# Fitting a helical minibinder to a putative pre-16S rRNA nuclease

The starting design is a 72-residue minibinder whose three helices lie against helices and loops of a putative pre-16S rRNA nuclease from a candidate division WWE3 bacterium.

Target sequence: MPDKSRKDETLLGIDYGEANIGVALGRNGIATPVQIVSGKNSATAINELARISIENKVDKFILGLPLDHYGKETKQSLAVRAFAKLLKIRTKKPVEFQDENGTSIEALEQSIEMGIPMKKRNMKDHLSAALILRHYYSEKKVSS

Starting binder sequence: DDDEDDDEREDLREALAILFYMRLRYNEENGMSREAALRPVVEELEMFMRLHDRIRDVARELKEEFEEMMDQ

Predicted starting complex, target first:
Amino acid sequence: MPDKSRKDETLLGIDYGEANIGVALGRNGIATPVQIVSGKNSATAINELARISIENKVDKFILGLPLDHYGKETKQSLAVRAFAKLLKIRTKKPVEFQDENGTSIEALEQSIEMGIPMKKRNMKDHLSAALILRHYYSEKKVSS
Amino acid sequence: DDDEDDDEREDLREALAILFYMRLRYNEENGMSREAALRPVVEELEMFMRLHDRIRDVARELKEEFEEMMDQ
């Protein structure tokens, strides 16, 4: 039976952080880094994300959920969940989480697969938000 | 069975508390005195009061709690 979600759903990938929030756009299964938003004031950040979502006709937010290596909540994952609730109220758009299972560890694994030394990685930019979306798309193609 | 507004309000209060107690801790770890650390938290909660009508009352209540902490 075909999936009735056949139209092009526009996603906004969010890599939440206290200092910086990475933003990426997902369309047609393609993830594109867009920008970095300041995380130092959550109300301002939420208003900026609301503006970006309207400008890009975003249907849904995908937030990276940085659980620890064992899949347990961290201080950061609890902050992400709290941020998501406020974002959902402000924007009236659905929010889903993408489990990151220790994002630094996964970034290391991808560096090893590509033969890139760990110290050449920049983990503070909007590329992390694009990785969140790529993982989201990958999981939707296969039943996890 | 449609009286879920109290649960949503409690969930929202918890969300704001998580974010703002983390902000307070962050400020204190950066060397601010208790009063100096609380002031930006109160100011940020004032912004949340203007963010959305559903957030306003909960943000006000939490702001008052942090203001009481400043008076001690």
């Amino acid at each position: 039976m075909p999936d009735k979600s056949r139209k092009d759903e526009t996603l906004l990938g969010i890599d939440y952080g206290e200092a910086n929030i990475g933003v990426a756009l997902g369309r047609n299964g393609i993830a594109t880094p867009v920008q970095i938003v300041s995380g130092k004031n959550s109300a301002t950040a939420i208003n900026e994300l609301a503006r970006i979502s309207i400008e890009n006709k975003v249907d849904k937010f995908i937030l990276g959920l940085p659980l620890d290596h064992y899949g347990k909540e961290t201080k950061q994952s609890l902050a992400v969940r709290a941020f998501a609730k406020l974002l959902k109220i402000r924007t009236k758009k659905p929010v889903e989480f993408q489990d990151e299972n220790g994002t630094s560890i996964e970034a290391l694994e991808q560096s090893i697969e590509m033969g890139i030394p760990m110290k050449k990685r920049n983990m503070k930019d909007h590329l992390s938000a694009a990785l969140i979306l790529r993982h989201y798309y990958s999981e939707k193609k296969v039943s996890s | 069975d449609d009286d879920e507004d109290d649960d949503e309000r409690e969930d929202l209060r918890e969300a704001l508390a998580i974010l703002f107690y983390m902000r307070l801790r962050y400020n204190e770890e950066n060397g601010m005195s208790r009063e100096a650390a609380l002031r930006p938290v109160v100011e940020e909660l004032e912004m949340f009061m203007r963010l959305h009508d559903r957030i306003r009352d909960v943000a006000r209540e939490l702001k008052e709690e942090f203001e009481e902490m400043m008076d001690q």

Every structure and effect on binding described here is computed rather than measured.

On the binder's first helix, L12, A15, L16, I18, L19 and M22 follow a target ridge formed by A79, A82, K85, L86 and I89. Binder R23 hydrogen-bonds to the backbone of target G39 and K40. From the second helix, E44, M47, F48 and L51 cover target N41, S42, A43 and I46, extending to L86 and R90. Binder H52, R54 and I55 gather around target I89.

Each variant is made from the parent, meaning the best design so far, and is compared with it.

## The ridge and its flanks

The first variant combines L16A and F48W, and its predicted effect is neutral, so the parent stays. Alanine gives up the contact with target L86, while tryptophan keeps the phenylalanine's partners, L86 included, and adds a hydrogen bond to target S42. The gain may offset the loss.

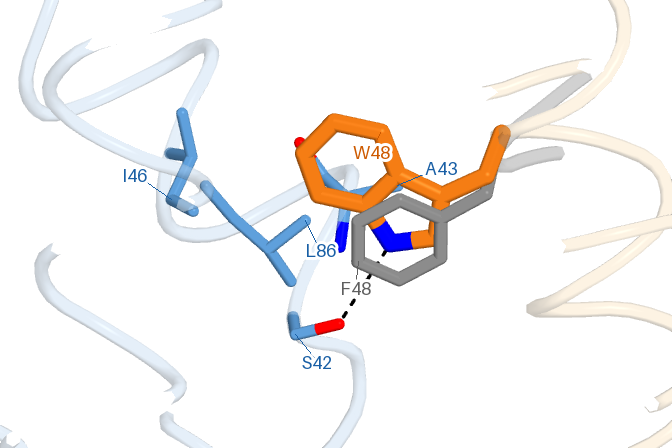
F48W beside target S42, A43, I46 and L86, with the old side chain gray, the new one orange and target residues blue. Throughout, dashed lines are the polar contacts of just the one model drawn; the text counts only contacts that most of the models share.

I18M with M22F has a negative predicted effect. Binder residue 18 shifts from target A82 to L78, and F22 reaches target K75 as well as A79. Meanwhile binder R23 loses its hydrogen bond to the target K40 backbone, a cost the new packing may not repay.

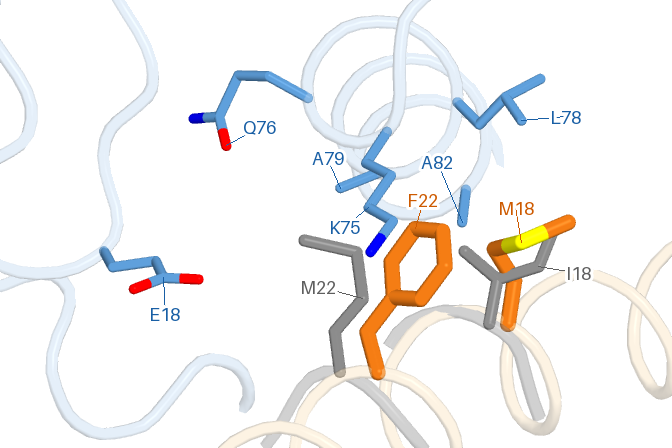
M22F and I18M near target K75, L78, A79 and A82.

For A15K with L19D, the predicted effect is strongly negative, and the binder cannot be placed reliably. In the parent, A15 rests on target A82 and K85, and L19 on target A79 and A82. Lysine could be repelled by K85, and aspartate would shed water against alanines that cannot compensate its charge.

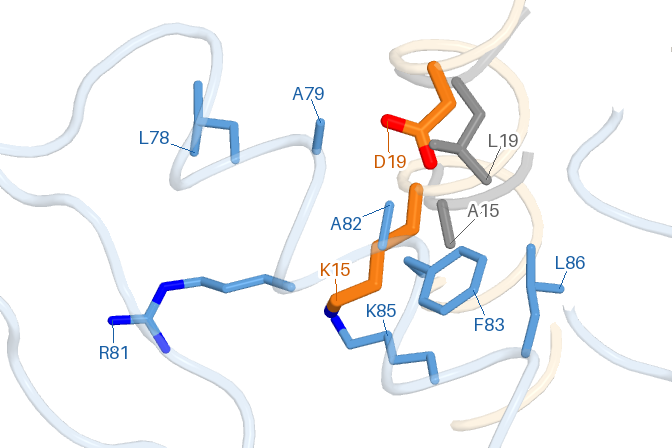
L19D and A15K, overlaid on the parent's pose, with target A79, A82 and K85.

A15E paired with L51I is strongly negative in the prediction, leaving no dependable binding arrangement. Glutamate might complement target K85, so poor results with both charges suggest limited room at binder position 15. However, isoleucine branches closer to the backbone than leucine and could also spoil the fit of binder residue 51 against target I46 and R90.

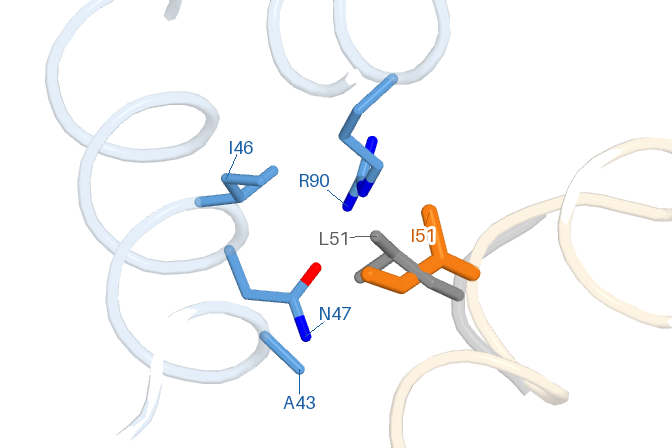
L51I beside target A43, I46 and R90.

R23M and H52F together have a large negative predicted effect, and the binder's position becomes uncertain. Methionine cannot reproduce arginine's hydrogen bonds to the backbone of target G39 and K40, which is a plausible cause. Phenylalanine also removes the polarity of the ring that lay against target I89.

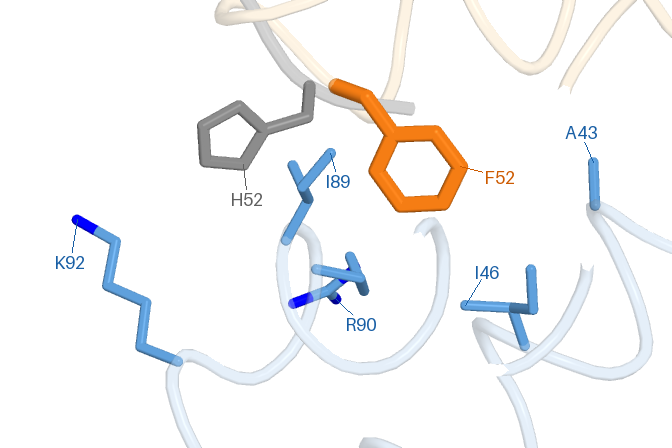
H52F near target I89, R90 and K92.

## Around target N41 and L86

The predicted effect of M47D with F48L is positive, and this variant becomes the parent. Where methionine merely rested against target N41, aspartate hydrogen-bonds to it. Leucine keeps target A43 and L86 while letting go of S42 and I46, and binder R23 trades its bond to target K40 for one to target Y16. A polar partner for the amide beside a compact hydrophobic residue seems to suit this patch, although neither mutation is tested alone.

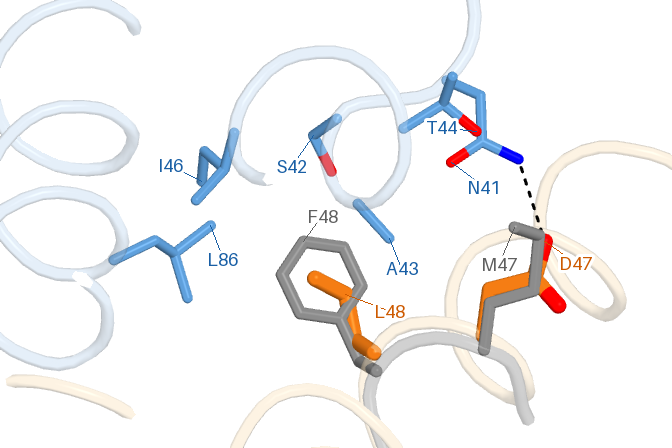
F48L and M47D with target N41, S42, A43, I46 and L86.

On this new parent, D47N with I55A has a strongly negative predicted effect and yields no trustworthy complex. Asparagine could in principle still hydrogen-bond to target N41, though it lacks the charge. Alanine removes most of the side chain that covered target L86 and I89, possibly leaving a hydrophobic gap.

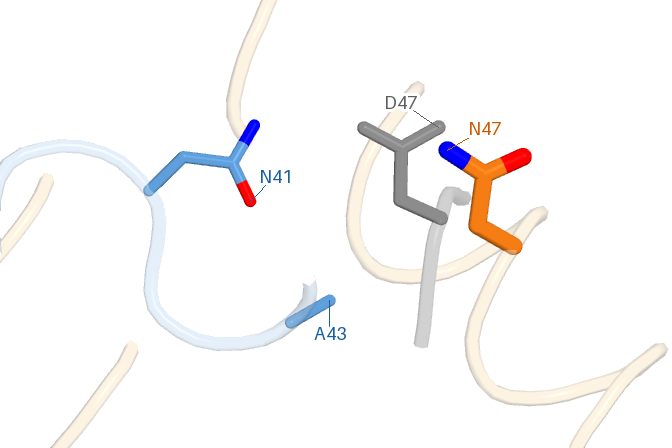
D47N beside target N41 and A43.

Introducing L16Y and L19Y gives a large negative predicted effect, with no well-defined placement of the binder. The parent's leucines meet target L86 and the alanines of the ridge. Such a close fit probably leaves little space for rigid rings whose hydroxyls also need partners.

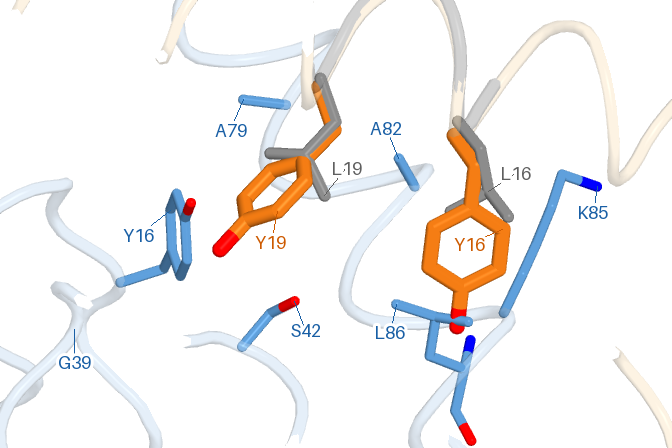
L19Y and L16Y, overlaid on the parent's pose, with target A79, A82 and L86.

For L16E with H52M, the predicted effect is strongly negative, and the mode of binding is unresolved. Binder position 16 accepted alanine earlier, so a charge beside target L86 may be more troublesome than simply losing the leucine. Replacing the histidine against target I89 may contribute too.

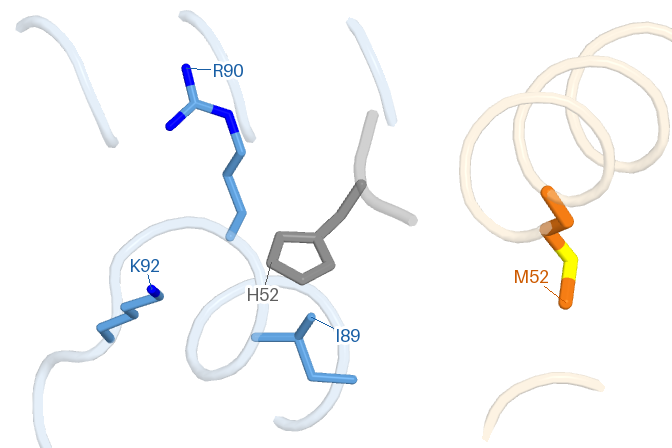
H52M, overlaid on the parent's pose, near target I89, R90 and K92.

## The target loops and the I89 edge

L12Q with Y26R has a strongly negative predicted effect. Glutamine still touches target I89, and arginine turns the tyrosine's packing on target E18 into a salt bridge, but binder L48 loses target L86. Poorer hydrophobic packing may outweigh the new charge pair.

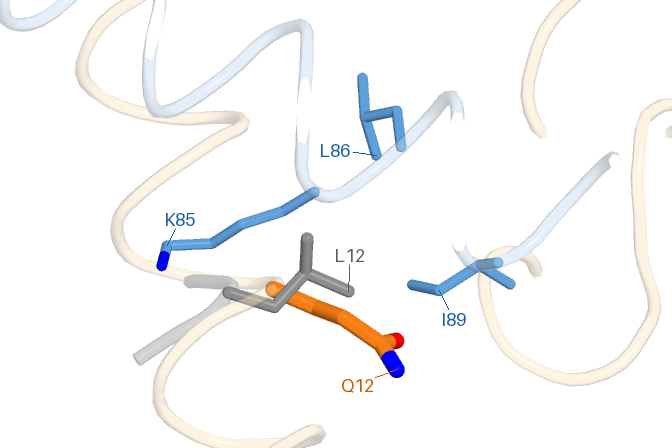
L12Q beside target K85, L86 and I89.

M22W with E44S is neutral in the prediction and is not carried forward. Tryptophan leans on target K75, as methionine does in this parent. Serine retains contact with target N41 and the hydrogen bond to the S42 backbone, suggesting that glutamate's length and charge are dispensable.

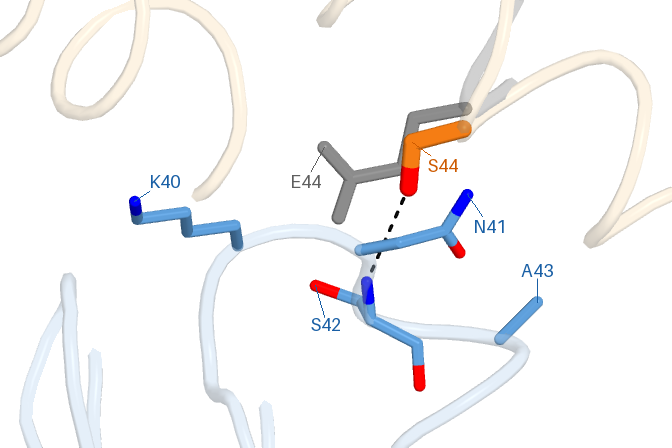
E44S with target K40, N41, S42 and A43.

Combining R23V and L51Y produces a large negative predicted effect, and no convincing complex emerges. Valine cannot supply arginine's hydrogen bonds to target Y16 and the G39 backbone. Tyrosine may also crowd the space that leucine fills between target I46 and R90.

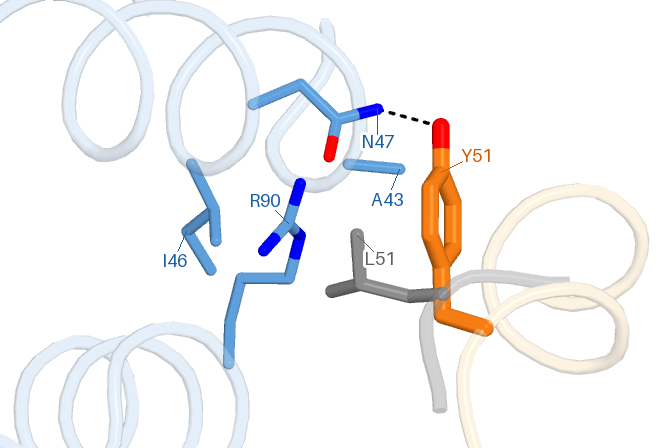
L51Y near target A43, I46 and R90.

With F20Y and L48K, the predicted effect is strongly negative, and the binder finds no clear seat. Binder F20 has no consistent target partner, whereas L48 lies on target A43 and L86. Burying a lysine charge there is a likely difficulty.

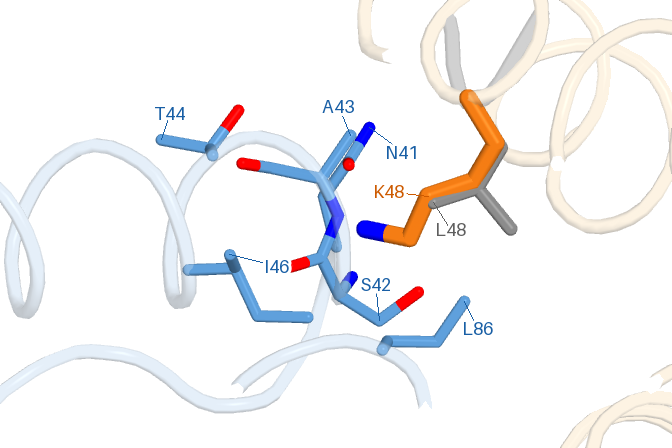
L48K, overlaid on the parent's pose, with target A43, I46 and L86.

F20Y returns alongside R54A, and the predicted effect is negative. Tyrosine only grazes target S42, binder residue 54 remains marginal at target I89, and binder L19 loses target A82. The smaller penalty here supports the inference that L48K does much of the harm in the preceding variant.

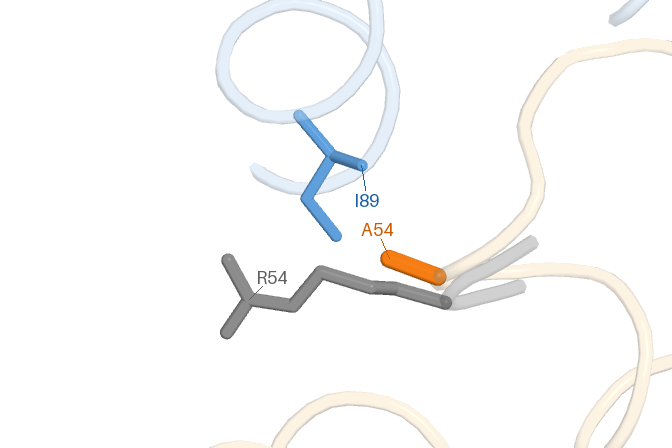
R54A beside target I89.

L12M with R54Y is strongly negative in predicted effect. Methionine adds target K85 to its contact with I89, and tyrosine settles onto I89, which arginine only brushed. Binder R23 exchanges its hydrogen bond to target Y16 for one to the target E18 backbone. These contacts do not explain so large a decline.

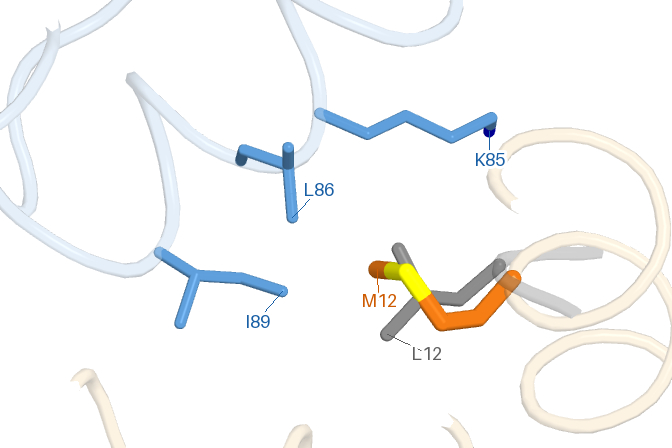
L12M with target K85, L86 and I89.

I18Q and R54M leave the prediction essentially unchanged, so the parent is retained. Glutamine meets target L78 just as isoleucine does, and methionine, like arginine, hardly reaches target I89. Elsewhere binder E8 gains a salt bridge to target K88 while binder E44 loses target N41, with no evident net benefit.

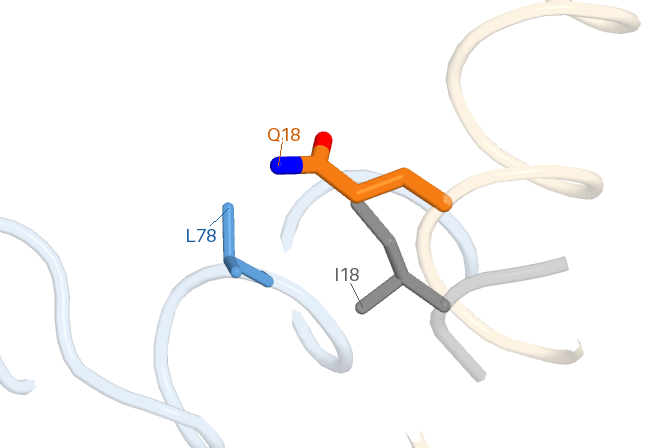
I18Q beside target L78.

## Around target E18

The predicted effect of R23F with L51A is strongly negative, and the binder's orientation is left in doubt. Phenylalanine offers no side-chain hydrogen bonds to target Y16 or G39, and alanine is probably too short to span target I46 and R90. Either loss could account for the result.

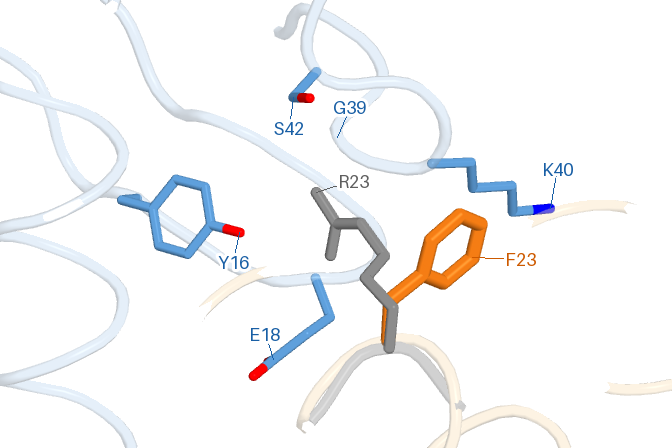
R23F, overlaid on the parent's pose, with target Y16, E18, G39 and K40.

M22H with E44T has a positive predicted effect, and both mutations are kept. Methionine touched only target K75, whereas histidine also lies against target E18 and A79 and hydrogen-bonds to E18 and Q76. Threonine stays against target N41 and S42 without glutamate's hydrogen bonds. Binder R23 moves from target Y16 to the E18 backbone, but that shift also occurs in variants that do not improve. A compact polar ring plausibly suits this partly polar site, though its contribution cannot be separated from the threonine's.

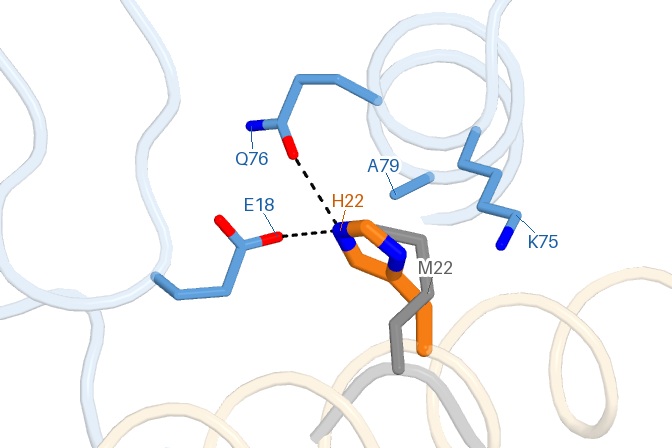
M22H among target E18, K75, Q76 and A79.

## The whole interface

The best design carries M22H, E44T, M47D and F48L, whose combined predicted effect relative to the start is strongly positive. Its interface is modelled with confidence.

Final binder sequence: DDDEDDDEREDLREALAILFYHRLRYNEENGMSREAALRPVVETLEDLMRLHDRIRDVARELKEEFEEMMDQ

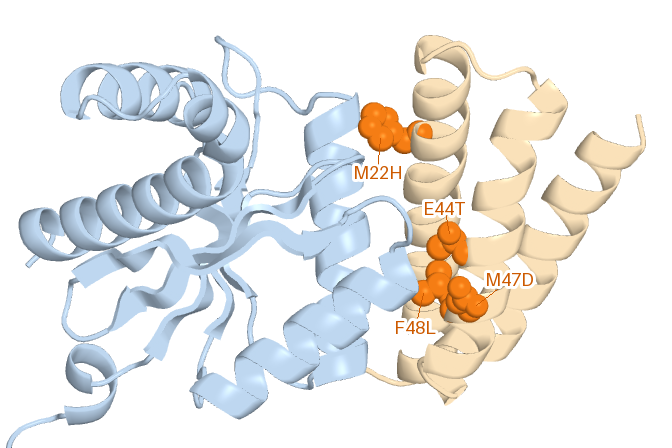
The final complex, with the target pale blue, the binder pale orange and the side chains changed by M22H, E44T, M47D and F48L as orange spheres.

The predictions favor a closely fitted hydrophobic center with hydrogen bonds along its border. Because the mutations come in pairs, preferences at single positions remain inferences. The binder's center is best served by a small A15 against target A82 and by aliphatic residues at 12, 16, 19, 48, 51 and 55, covering target A43, I46, A79, L86 and I89. Binder H52 is also worth retaining beside target I89.

At the border, the predictions favor binder H22 for target E18 and Q76, binder R23 for the target's loop backbones, and binder D47 and T44 around target N41. Binder positions 18 and 44 appear to allow some variety. The changes to avoid are charges at binder positions 15, 16, 19 and 48, tyrosines in the close-packed center, shortening L51 or I55, and hydrophobic replacements for R23. An added contact or salt bridge does not by itself promise better predicted binding.